# Fitting a nanobody to the strand face of a SiaC family protein

A surface built mostly of β-strands poses an awkward chemical problem. Here, acidic and polar side chains lie beside hydrophobic ones, so a binder has to cover the greasy parts without stripping water from charges it cannot pair. The target is a SiaC family regulatory phosphoprotein domain-containing protein from Eubacteriales.

Target sequence: MFDICIEKTKSSPQVSYDNELNVLNIEGESYPENAFKFYEPLFGWMDEYFKAEGRRLQVDIGLVYLNTSSIKCIMDMIYRLEQESCKGHNIAVNWYYDKRNRNIKECGIELQEDLESEMAFNIIEVQAQE

Starting nanobody: QVQLVESGGGLVQAGGSLRLSCAASGIAFKFYIMAWYRQDPGKQRALVARITTNGSTNYDDSVKGRFTISRDNAKNTVHLQMNSLKPEDTAVYYCNAELGVFSLNYWGQGTQVTVSS

Here is the predicted structure of the unmutated complex.
Amino acid sequence: MFDICIEKTKSSPQVSYDNELNVLNIEGESYPENAFKFYEPLFGWMDEYFKAEGRRLQVDIGLVYLNTSSIKCIMDMIYRLEQESCKGHNIAVNWYYDKRNRNIKECGIELQEDLESEMAFNIIEVQAQE
Amino acid sequence: QVQLVESGGGLVQAGGSLRLSCAASGIAFKFYIMAWYRQDPGKQRALVARITTNGSTNYDDSVKGRFTISRDNAKNTVHLQMNSLKPEDTAVYYCNAELGVFSLNYWGQGTQVTVSS
């Protein structure tokens, strides 16, 4: 088992893996100066994670803002997850958005529409209580 | 808007059984981790049982083999089957819905379970 834990900053999300639940969490805002460099450790972690057969992974994404370079990195992540799902790993992606954040909702819908596989990709509304 | 409503508590003799139910509304239920906690007077709430979105379960050691958590995503309910009850199981039991993203937690009002000797 290999841990990943990247601390949240003002311009980059928290990335963490919960081994008990098999959940990878990505939460916050994503507009780092170099998105490819920021996301590279995550891609490396994914490569190691899926070396074992029959892995299960739930990817929970709670991004509230993404710049264009981050969107490209997320698209690449989703493509790689699709390839792993086709190998027989049990993968689901959950894209969470706040009810008031239409832009993130539409981003998730576009990513879901671009899937080339039957991998589960869920778009989930949440709402804060007043 | 979000509501978790517990039912099924009551008074039961030691060795008996109870089935707690929690009905959820206002959330996309199947994406939440559901759990039961219990609270003794003057103490903090303690985890009793947890069930993930894919059905994996985790139990406090004191209830393993006696309690079973289950969920019905079609009915938006989570249940706790409590068998071989002991006086030490006496507590207020709370339903919890947790979403790690955004650090969301919702709680029910609680239901009293009293186990007499």

All structures and binding outcomes here are computed, not measured. Numbering runs sequentially along each chain, without an antibody scheme. Target residues are labelled as such, and all others are the binder's. Each mutant is built on the best design so far, called the reference.

## 1. F31Y/L99R

In CDR1, F31 rests against target N94, N122 and I124, while L99 in CDR3 meets target Y96. The predicted effect of F31Y/L99R is unfavorable for binding, so the starting design stays. No reliable pose emerges. Both mutations add polarity at hydrophobic contacts, and either could be responsible.

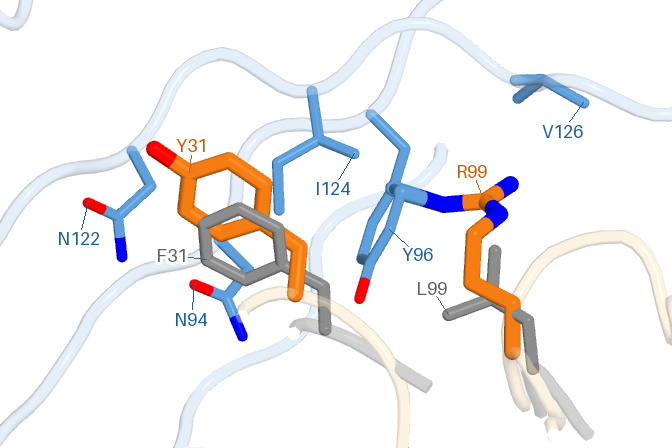
F31Y/L99R near target Y96 and I124, with old side chains gray, new ones orange and target residues blue. Each close-up shows one of several predicted models, with close polar atoms joined by dashes; some don't hold up in repeat predictions, and the text doesn't count them.

## 2. T52N/G100R

T52 in CDR2 contacts target L21, and G100 just grazes target E27. With T52N/G100R in place, the binder is predicted to outperform the reference, and both mutations carry forward. N52 keeps the leucine contact, while R100 forms a salt bridge with target D18. Reaching that acid from a position that had no side chain is a plausible gain, though neither mutation is tested alone.

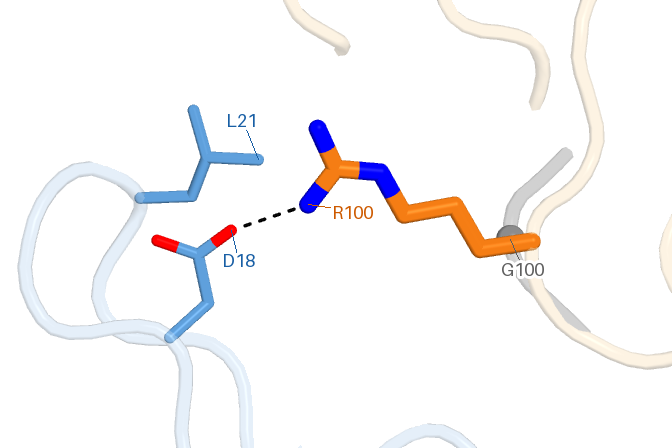
G100R with target D18 and L21.

## 3. F31Y/F102K/L104F/Y106N

F31 covers the patch around target I124. F102 lies against target G62, V64, Y96 and V126, with a backbone hydrogen bond to target E27. L104 contacts target V126 and A128, and Y106 meets target Q129 and hydrogen-bonds to the backbone of target Q127.

When these mutations are modeled, the complex is greatly destabilized, and they are dropped. The binder has no convincing placement. Trading a well-packed ring for lysine is one likely cost among the changes.

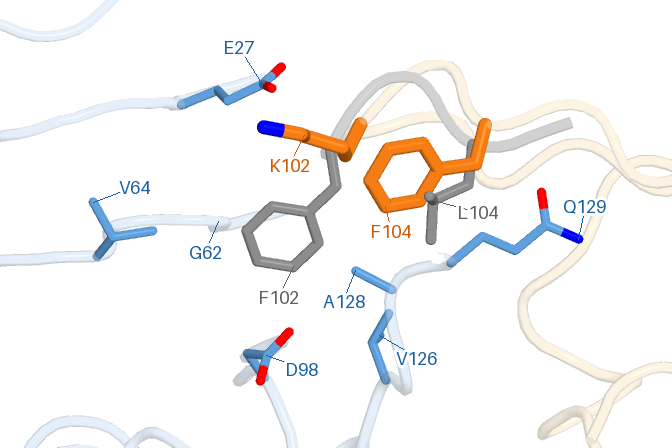
F102K/L104F laid onto the earlier pose, near target G62, V126 and A128.

## 4. N52T/S56N/V101A

N52 touches target L21, S56 brushes it, and V101 sits against target D60 and Y96. With N52T/S56N/V101A, the binder is expected to hold the target far less firmly, so the reference stands. The pose is uncertain. Alanine may leave a gap where valine fits, but its effect cannot be separated from the CDR2 changes.

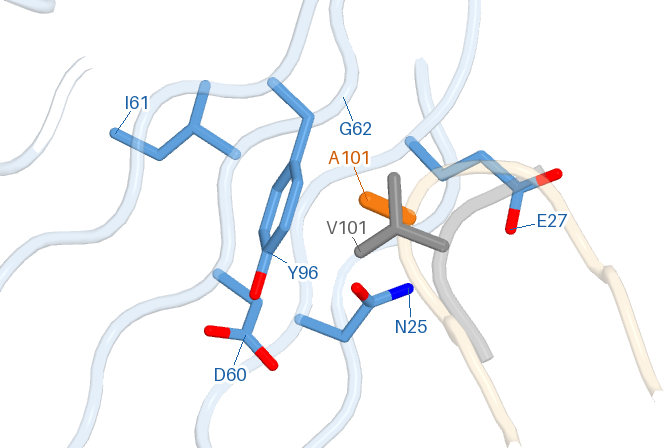
V101A among target E27, D60, G62 and Y96.

## 5. A28S/F31V/I33L/S103R

A28 skims target I124, F31 contacts target N94, N122 and I124, and I33 hardly reaches target L21. S103 has no steady partner. Following these mutations, the binder is predicted to bind more strongly and becomes the reference.

S28 makes no stable contact, V31 keeps target I124, and L33 settles against target L21. R103 forms a salt bridge with target E27 and a hydrogen bond to target Q14, despite the nearby positive charge of target K8. Elsewhere, R50 engages target D18 and L21, and N54 hydrogen-bonds to target Q58. These gains apparently outweigh losing the hydrogen bonds of F102 and Y106 and the contact with target V64.

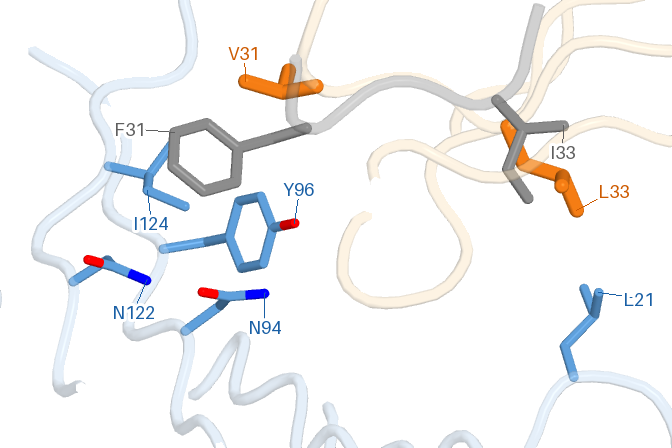
F31V/I33L with target L21, N94, N122 and I124.

## 6. L99I/R103F

L99 spans target Y96 and V126, while R103 bonds to target Q14 and E27. The computed effect of L99I/R103F is unfavorable for binding, and neither is kept. I99 retains only target Y96. F103 lies against target E27 but cannot pair with its charge, and R50 switches from target D18 to E20. New hydrogen bonds from V31 and S56 seem insufficient to offset the lost packing and polar contacts.

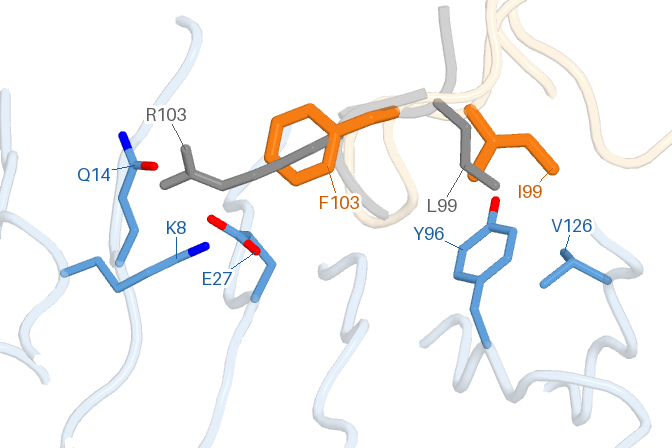
R103F/L99I with target Q14, E27, Y96 and V126.

## 7. Y32F/N58Y/R100Y

Y32 has no steady contact, N58 touches target E20, and R100 pairs with target D18 while resting on target N25. With Y32F/N58Y/R100Y in place, the binder is predicted to outperform the reference by a wide margin and replaces it.

F32 still lacks a partner, and Y58 lies against target E20. Y100 keeps target N25 and hydrogen-bonds to target S16. R50 now bridges both target D18 and E20, and N52 gains a hydrogen bond to target Q58, although R103 loses its bond to target Q14. Perhaps one arginine serves these acids well enough, leaving position 100 better used by a ring with a polar tip. The credit belongs to the set as a whole.

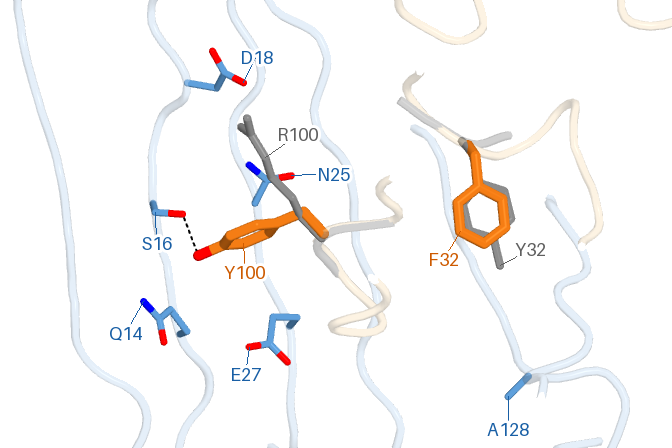
R100Y/Y32F with target S16, D18 and N25.

## 8. V31T/L33I/R50P/F102L

V31 contacts target I124, L33 meets target L21, and R50 bridges target D18 and E20. F102 covers target Y96, Y97, D98 and V126. When this set is modeled, the complex is severely destabilized, so mutant 7 remains the reference. No dependable pose results. Proline removes the charge and may distort its strand, while leucine offers less surface than phenylalanine.

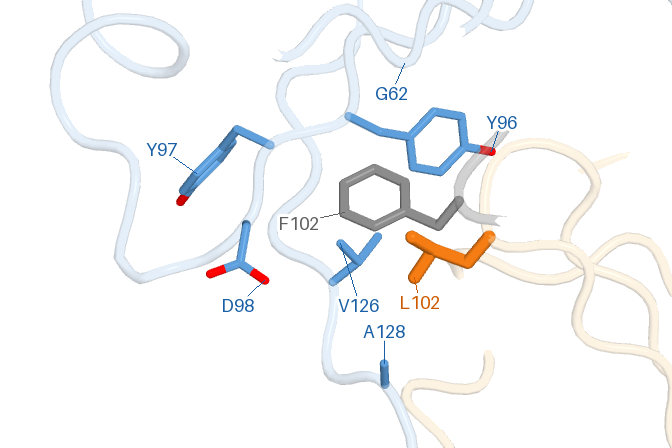
F102L beside target Y96, Y97, D98 and V126.

## 9. G26R/L33I/Y58S/R103S

G26 grazes target Q129, L33 contacts target L21, Y58 rests on target E20, and R103 sits near target K8. With these mutations, the binder is predicted to hold the target much less firmly, and they are discarded.

R26 and I33 keep similar contacts, but S58 only brushes target E20 and L21, and S103 scarcely reaches target E27. Y100 gains a hydrogen bond to target Q14, while R50 loses its bridge to target E20. Loosening around that acid may outweigh any relief of charge repulsion.

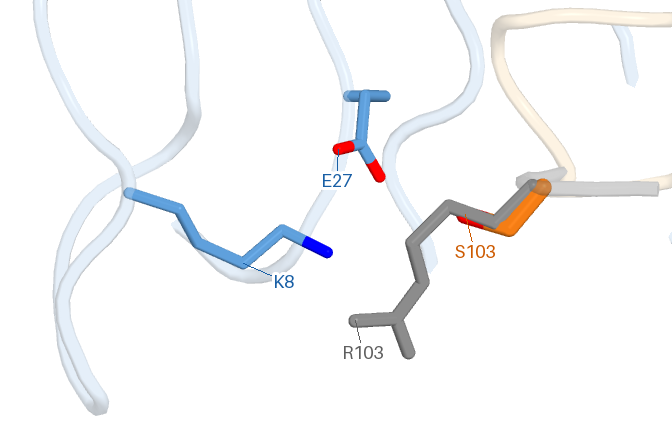
R103S near target K8 and E27.

## 10. Y58N/Y100P/R103S

Y58 contacts target E20, Y100 engages target S16 and N25, and R103 neighbors target K8. Following Y58N/Y100P/R103S, predicted binding is far weaker, and the reference is unchanged. N58 and S103 hydrogen-bond to target E20 and E27, respectively, but P100 makes only glancing contact. R50 also loses target E20, and N52 loses target Q58. The new bonds probably cannot repay these losses.

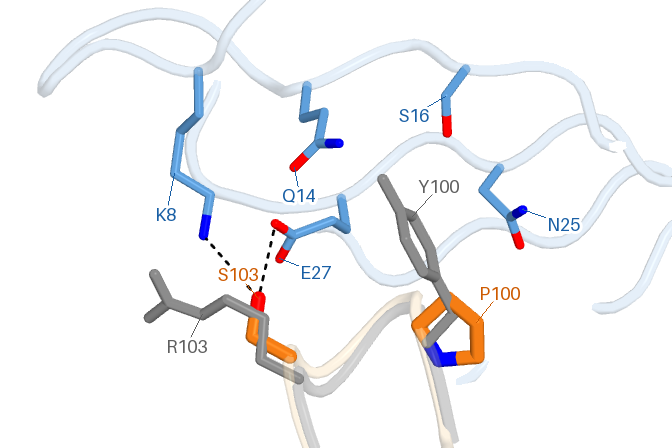
Y100P/R103S with target S16, N25 and E27.

## 11. V31F/Y100L/R103S

V31 sits on target I124, Y100 meets target S16 and N25, and R103 lies close to target K8. The predicted effect of V31F/Y100L/R103S is strongly unfavorable, and the set is dropped. There is no trustworthy pose to inspect. Leucine cannot supply tyrosine's hydrogen bond, which may matter. F31 and S103 both occur in earlier references, so any harm from them may depend on context.

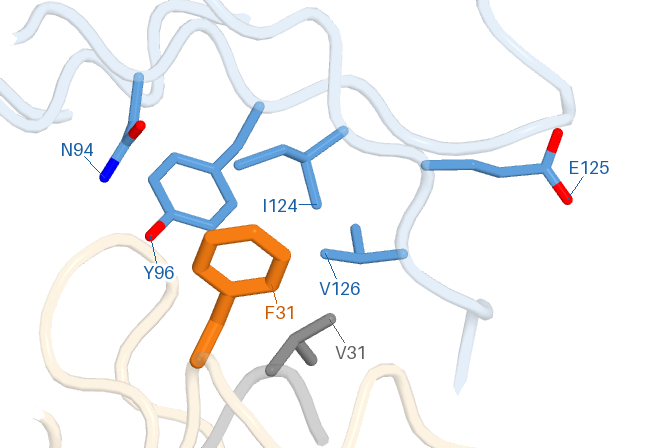
V31F near target N94, Y96 and I124.

## 12. Y58R/Y100H

Y58 leans on target E20, and Y100 reaches target S16 and N25. With Y58R/Y100H in place, the binder is expected to fall far short of the reference, which stays. Its placement is unresolved. Putting arginine near an acid is not enough here, and histidine may be too short to replace tyrosine's hydrogen bond.

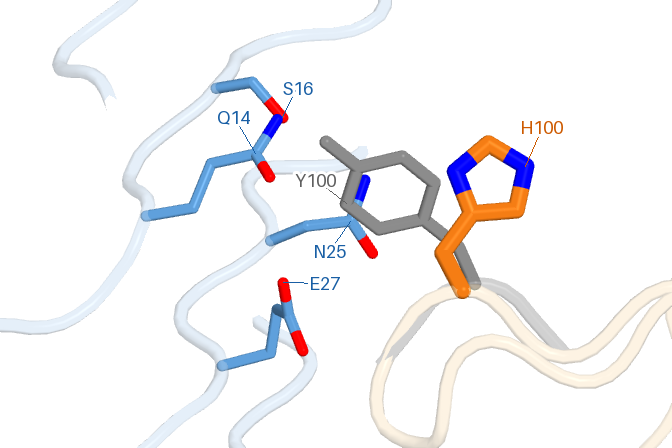
Y100H with target Q14, S16, N25 and E27.

## 13. I27S/N52W/Y100P/Y106R

I27 has no steady partner, N52 contacts target L21 and Q58, Y100 engages target S16 and N25, and Y106 skims target Q129. When these mutations are modeled, the complex is greatly destabilized, and none is retained.

The binder shifts. W52 lies against target L21, R56 and Q58 and hydrogen-bonds to that leucine's backbone, while P100 moves onto target L21 and V23. S27 and R106 make no lasting contact. Although L33 and T53 gain contacts, R50 loses both salt bridges and Y58 leaves target E20. The new packing seems to come at the expense of the acidic patch.

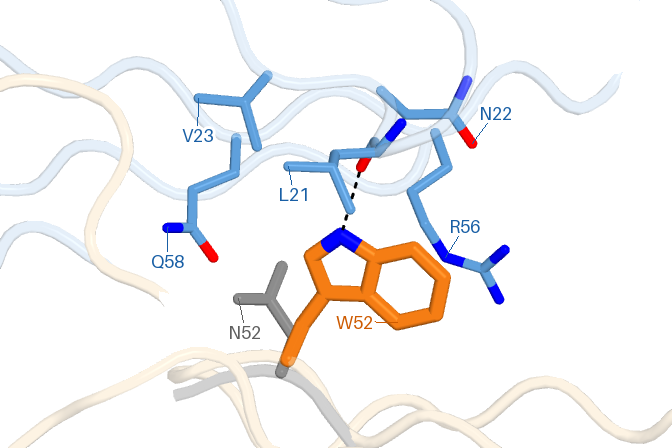
N52W near target L21, R56 and Q58, with the old binder laid onto the new pose.

## 14. R50Y/S56L/Y58K/R103I

R50 pairs with target D18 and E20, S56 brushes target L21 and R56, Y58 touches target E20, and R103 is near target K8. With this set, the binder is predicted to grip far less firmly, so the reference holds. No clear pose is found. Tyrosine cannot replace the R50 salt bridges, and lysine at 58 presumably fails to compensate.

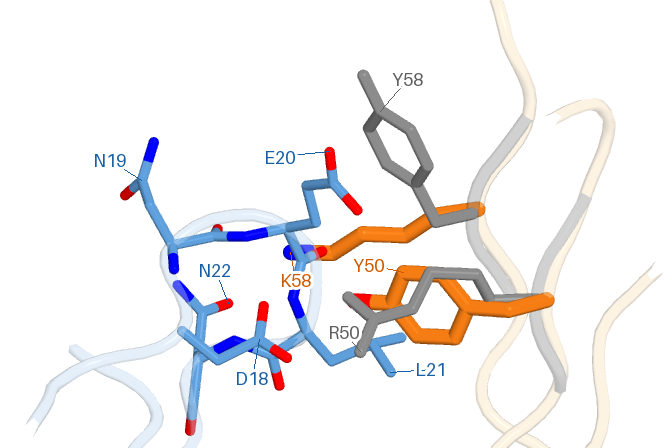
R50Y/Y58K laid onto the earlier pose, beside target D18, E20 and L21.

## 15. G26R/N54R/T57I/R103E

G26 and T57 lightly touch target Q129 and L21, respectively. N54 hydrogen-bonds to target Q58, and R103 neighbors target K8. Following these mutations, computed binding is much weaker, and they are set aside. Without a reliable pose, contacts cannot explain the result. E103 might suit target K8, but it could also repel target E27.

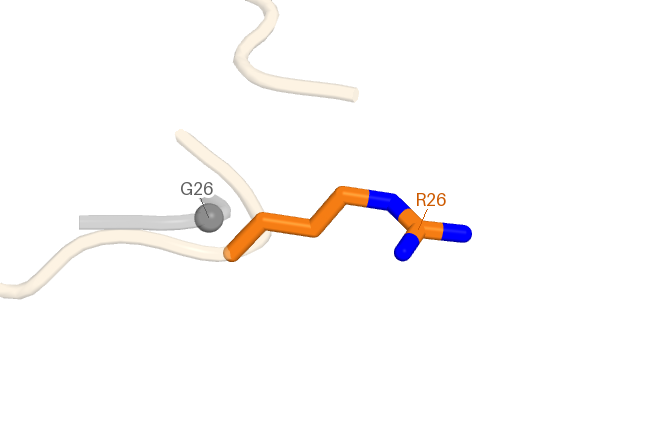
G26R laid onto the earlier pose, with no target residue close enough to draw.

## 16. N52L/L99I/F102W

N52 contacts target L21 and Q58. L99 and F102 share target Y96 and V126, and F102 also reaches target Y97 and D98. The predicted effect of N52L/L99I/F102W is highly unfavorable, leaving the reference in place. The binding geometry is uncertain. Leucine cannot make the amide's hydrogen bond, and the CDR3 swaps may fit poorly despite remaining hydrophobic.

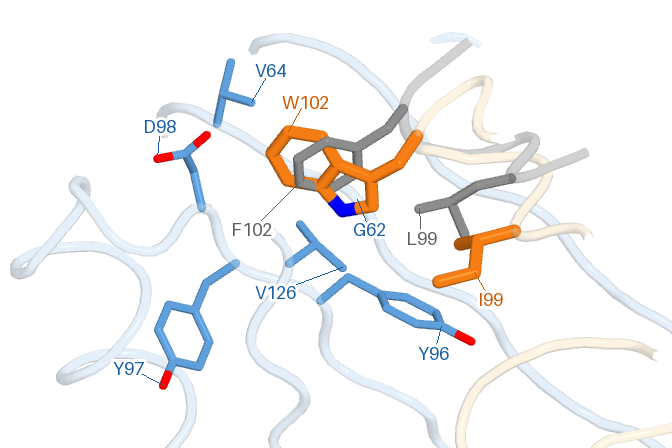
F102W/L99I against target Y96, Y97, D98 and V126.

## 17. V31F/Y58N/L99R/Y100P

V31 meets target I124, Y58 touches target E20, L99 spans target Y96 and V126, and Y100 engages target S16 and N25. With these mutations in place, the binder is predicted to underperform the reference badly and is discarded. It finds no settled pose. A charge at the hydrophobic patch and a proline constraining CDR3 are both plausible causes.

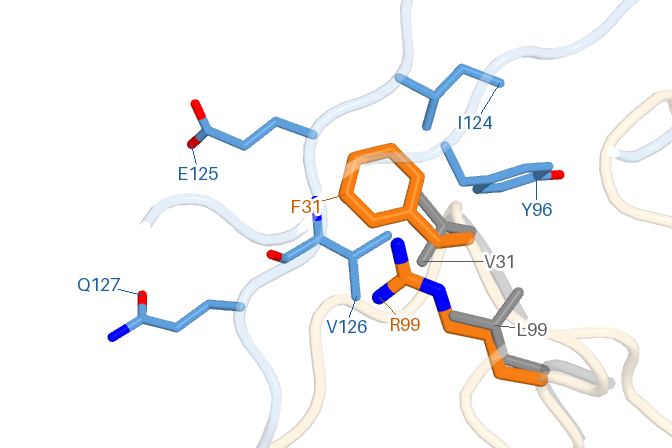
V31F/L99R laid onto the earlier pose, near target Y96, I124 and V126.

## 18. L33Q/R50Y/Y100E

L33 rests on target L21, R50 bridges target D18 and E20, and Y100 contacts target S16 and N25. When L33Q/R50Y/Y100E is modeled, the complex is strongly destabilized, and the reference stays. No pose can be assigned with confidence. Removing a positive charge while adding a negative one probably suits this acidic surface poorly.

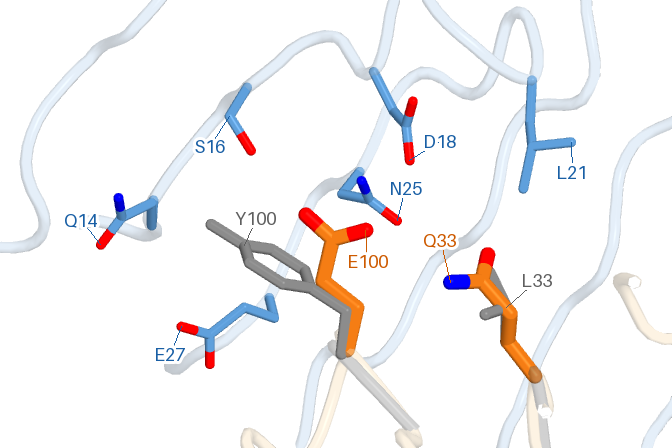
Y100E/L33Q laid onto the earlier pose, near target S16, D18, L21 and E27.

## What this target wants from a binder

The best design is mutant 7, which carries A28S/F31V/Y32F/I33L/T52N/N58Y/G100Y/S103R relative to the start. It is predicted to bind far better than the starting nanobody, with a confidently modeled interface.

Final sequence: QVQLVESGGGLVQAGGSLRLSCAASGISFKVFLMAWYRQDPGKQRALVARINTNGSTYYDDSVKGRFTISRDNAKNTVHLQMNSLKPEDTAVYYCNAELYVFRLNYWGQGTQVTVSS

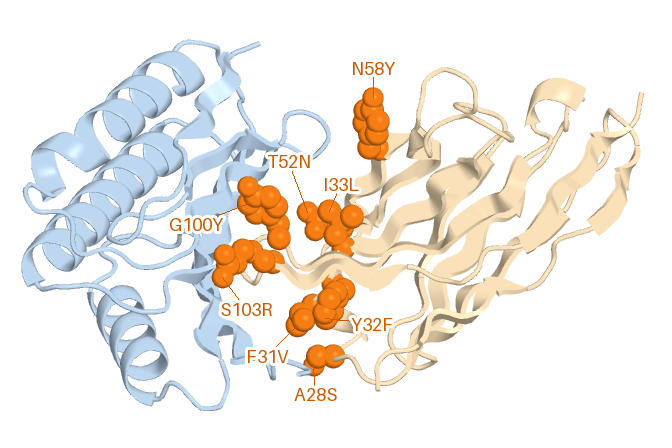
The whole final complex, with the target pale blue, the binder pale orange and side chains that differ from the start as orange spheres.

The predictions favor hydrophobic side chains over target Y96, I124 and V126, supplied by V31, L99, V101 and F102. At target D18 and E20, they favor arginine at 50, with Y58 against the glutamate and L33 covering neighboring target L21. Neutral hydrogen-bonding groups complete the interface: Y100 reaches target S16, and N52 and N54 meet target Q58. R103 is harder to explain, since it sits near target K8, yet every mutant replacing it fares worse.

The predictions disfavor sets that put charge at 99 or 102, reshape the CDR3 hydrophobic residues, remove R50, or replace Y58 or Y100. Because every mutant changes several positions, these preferences are firmer for combinations than for any single residue.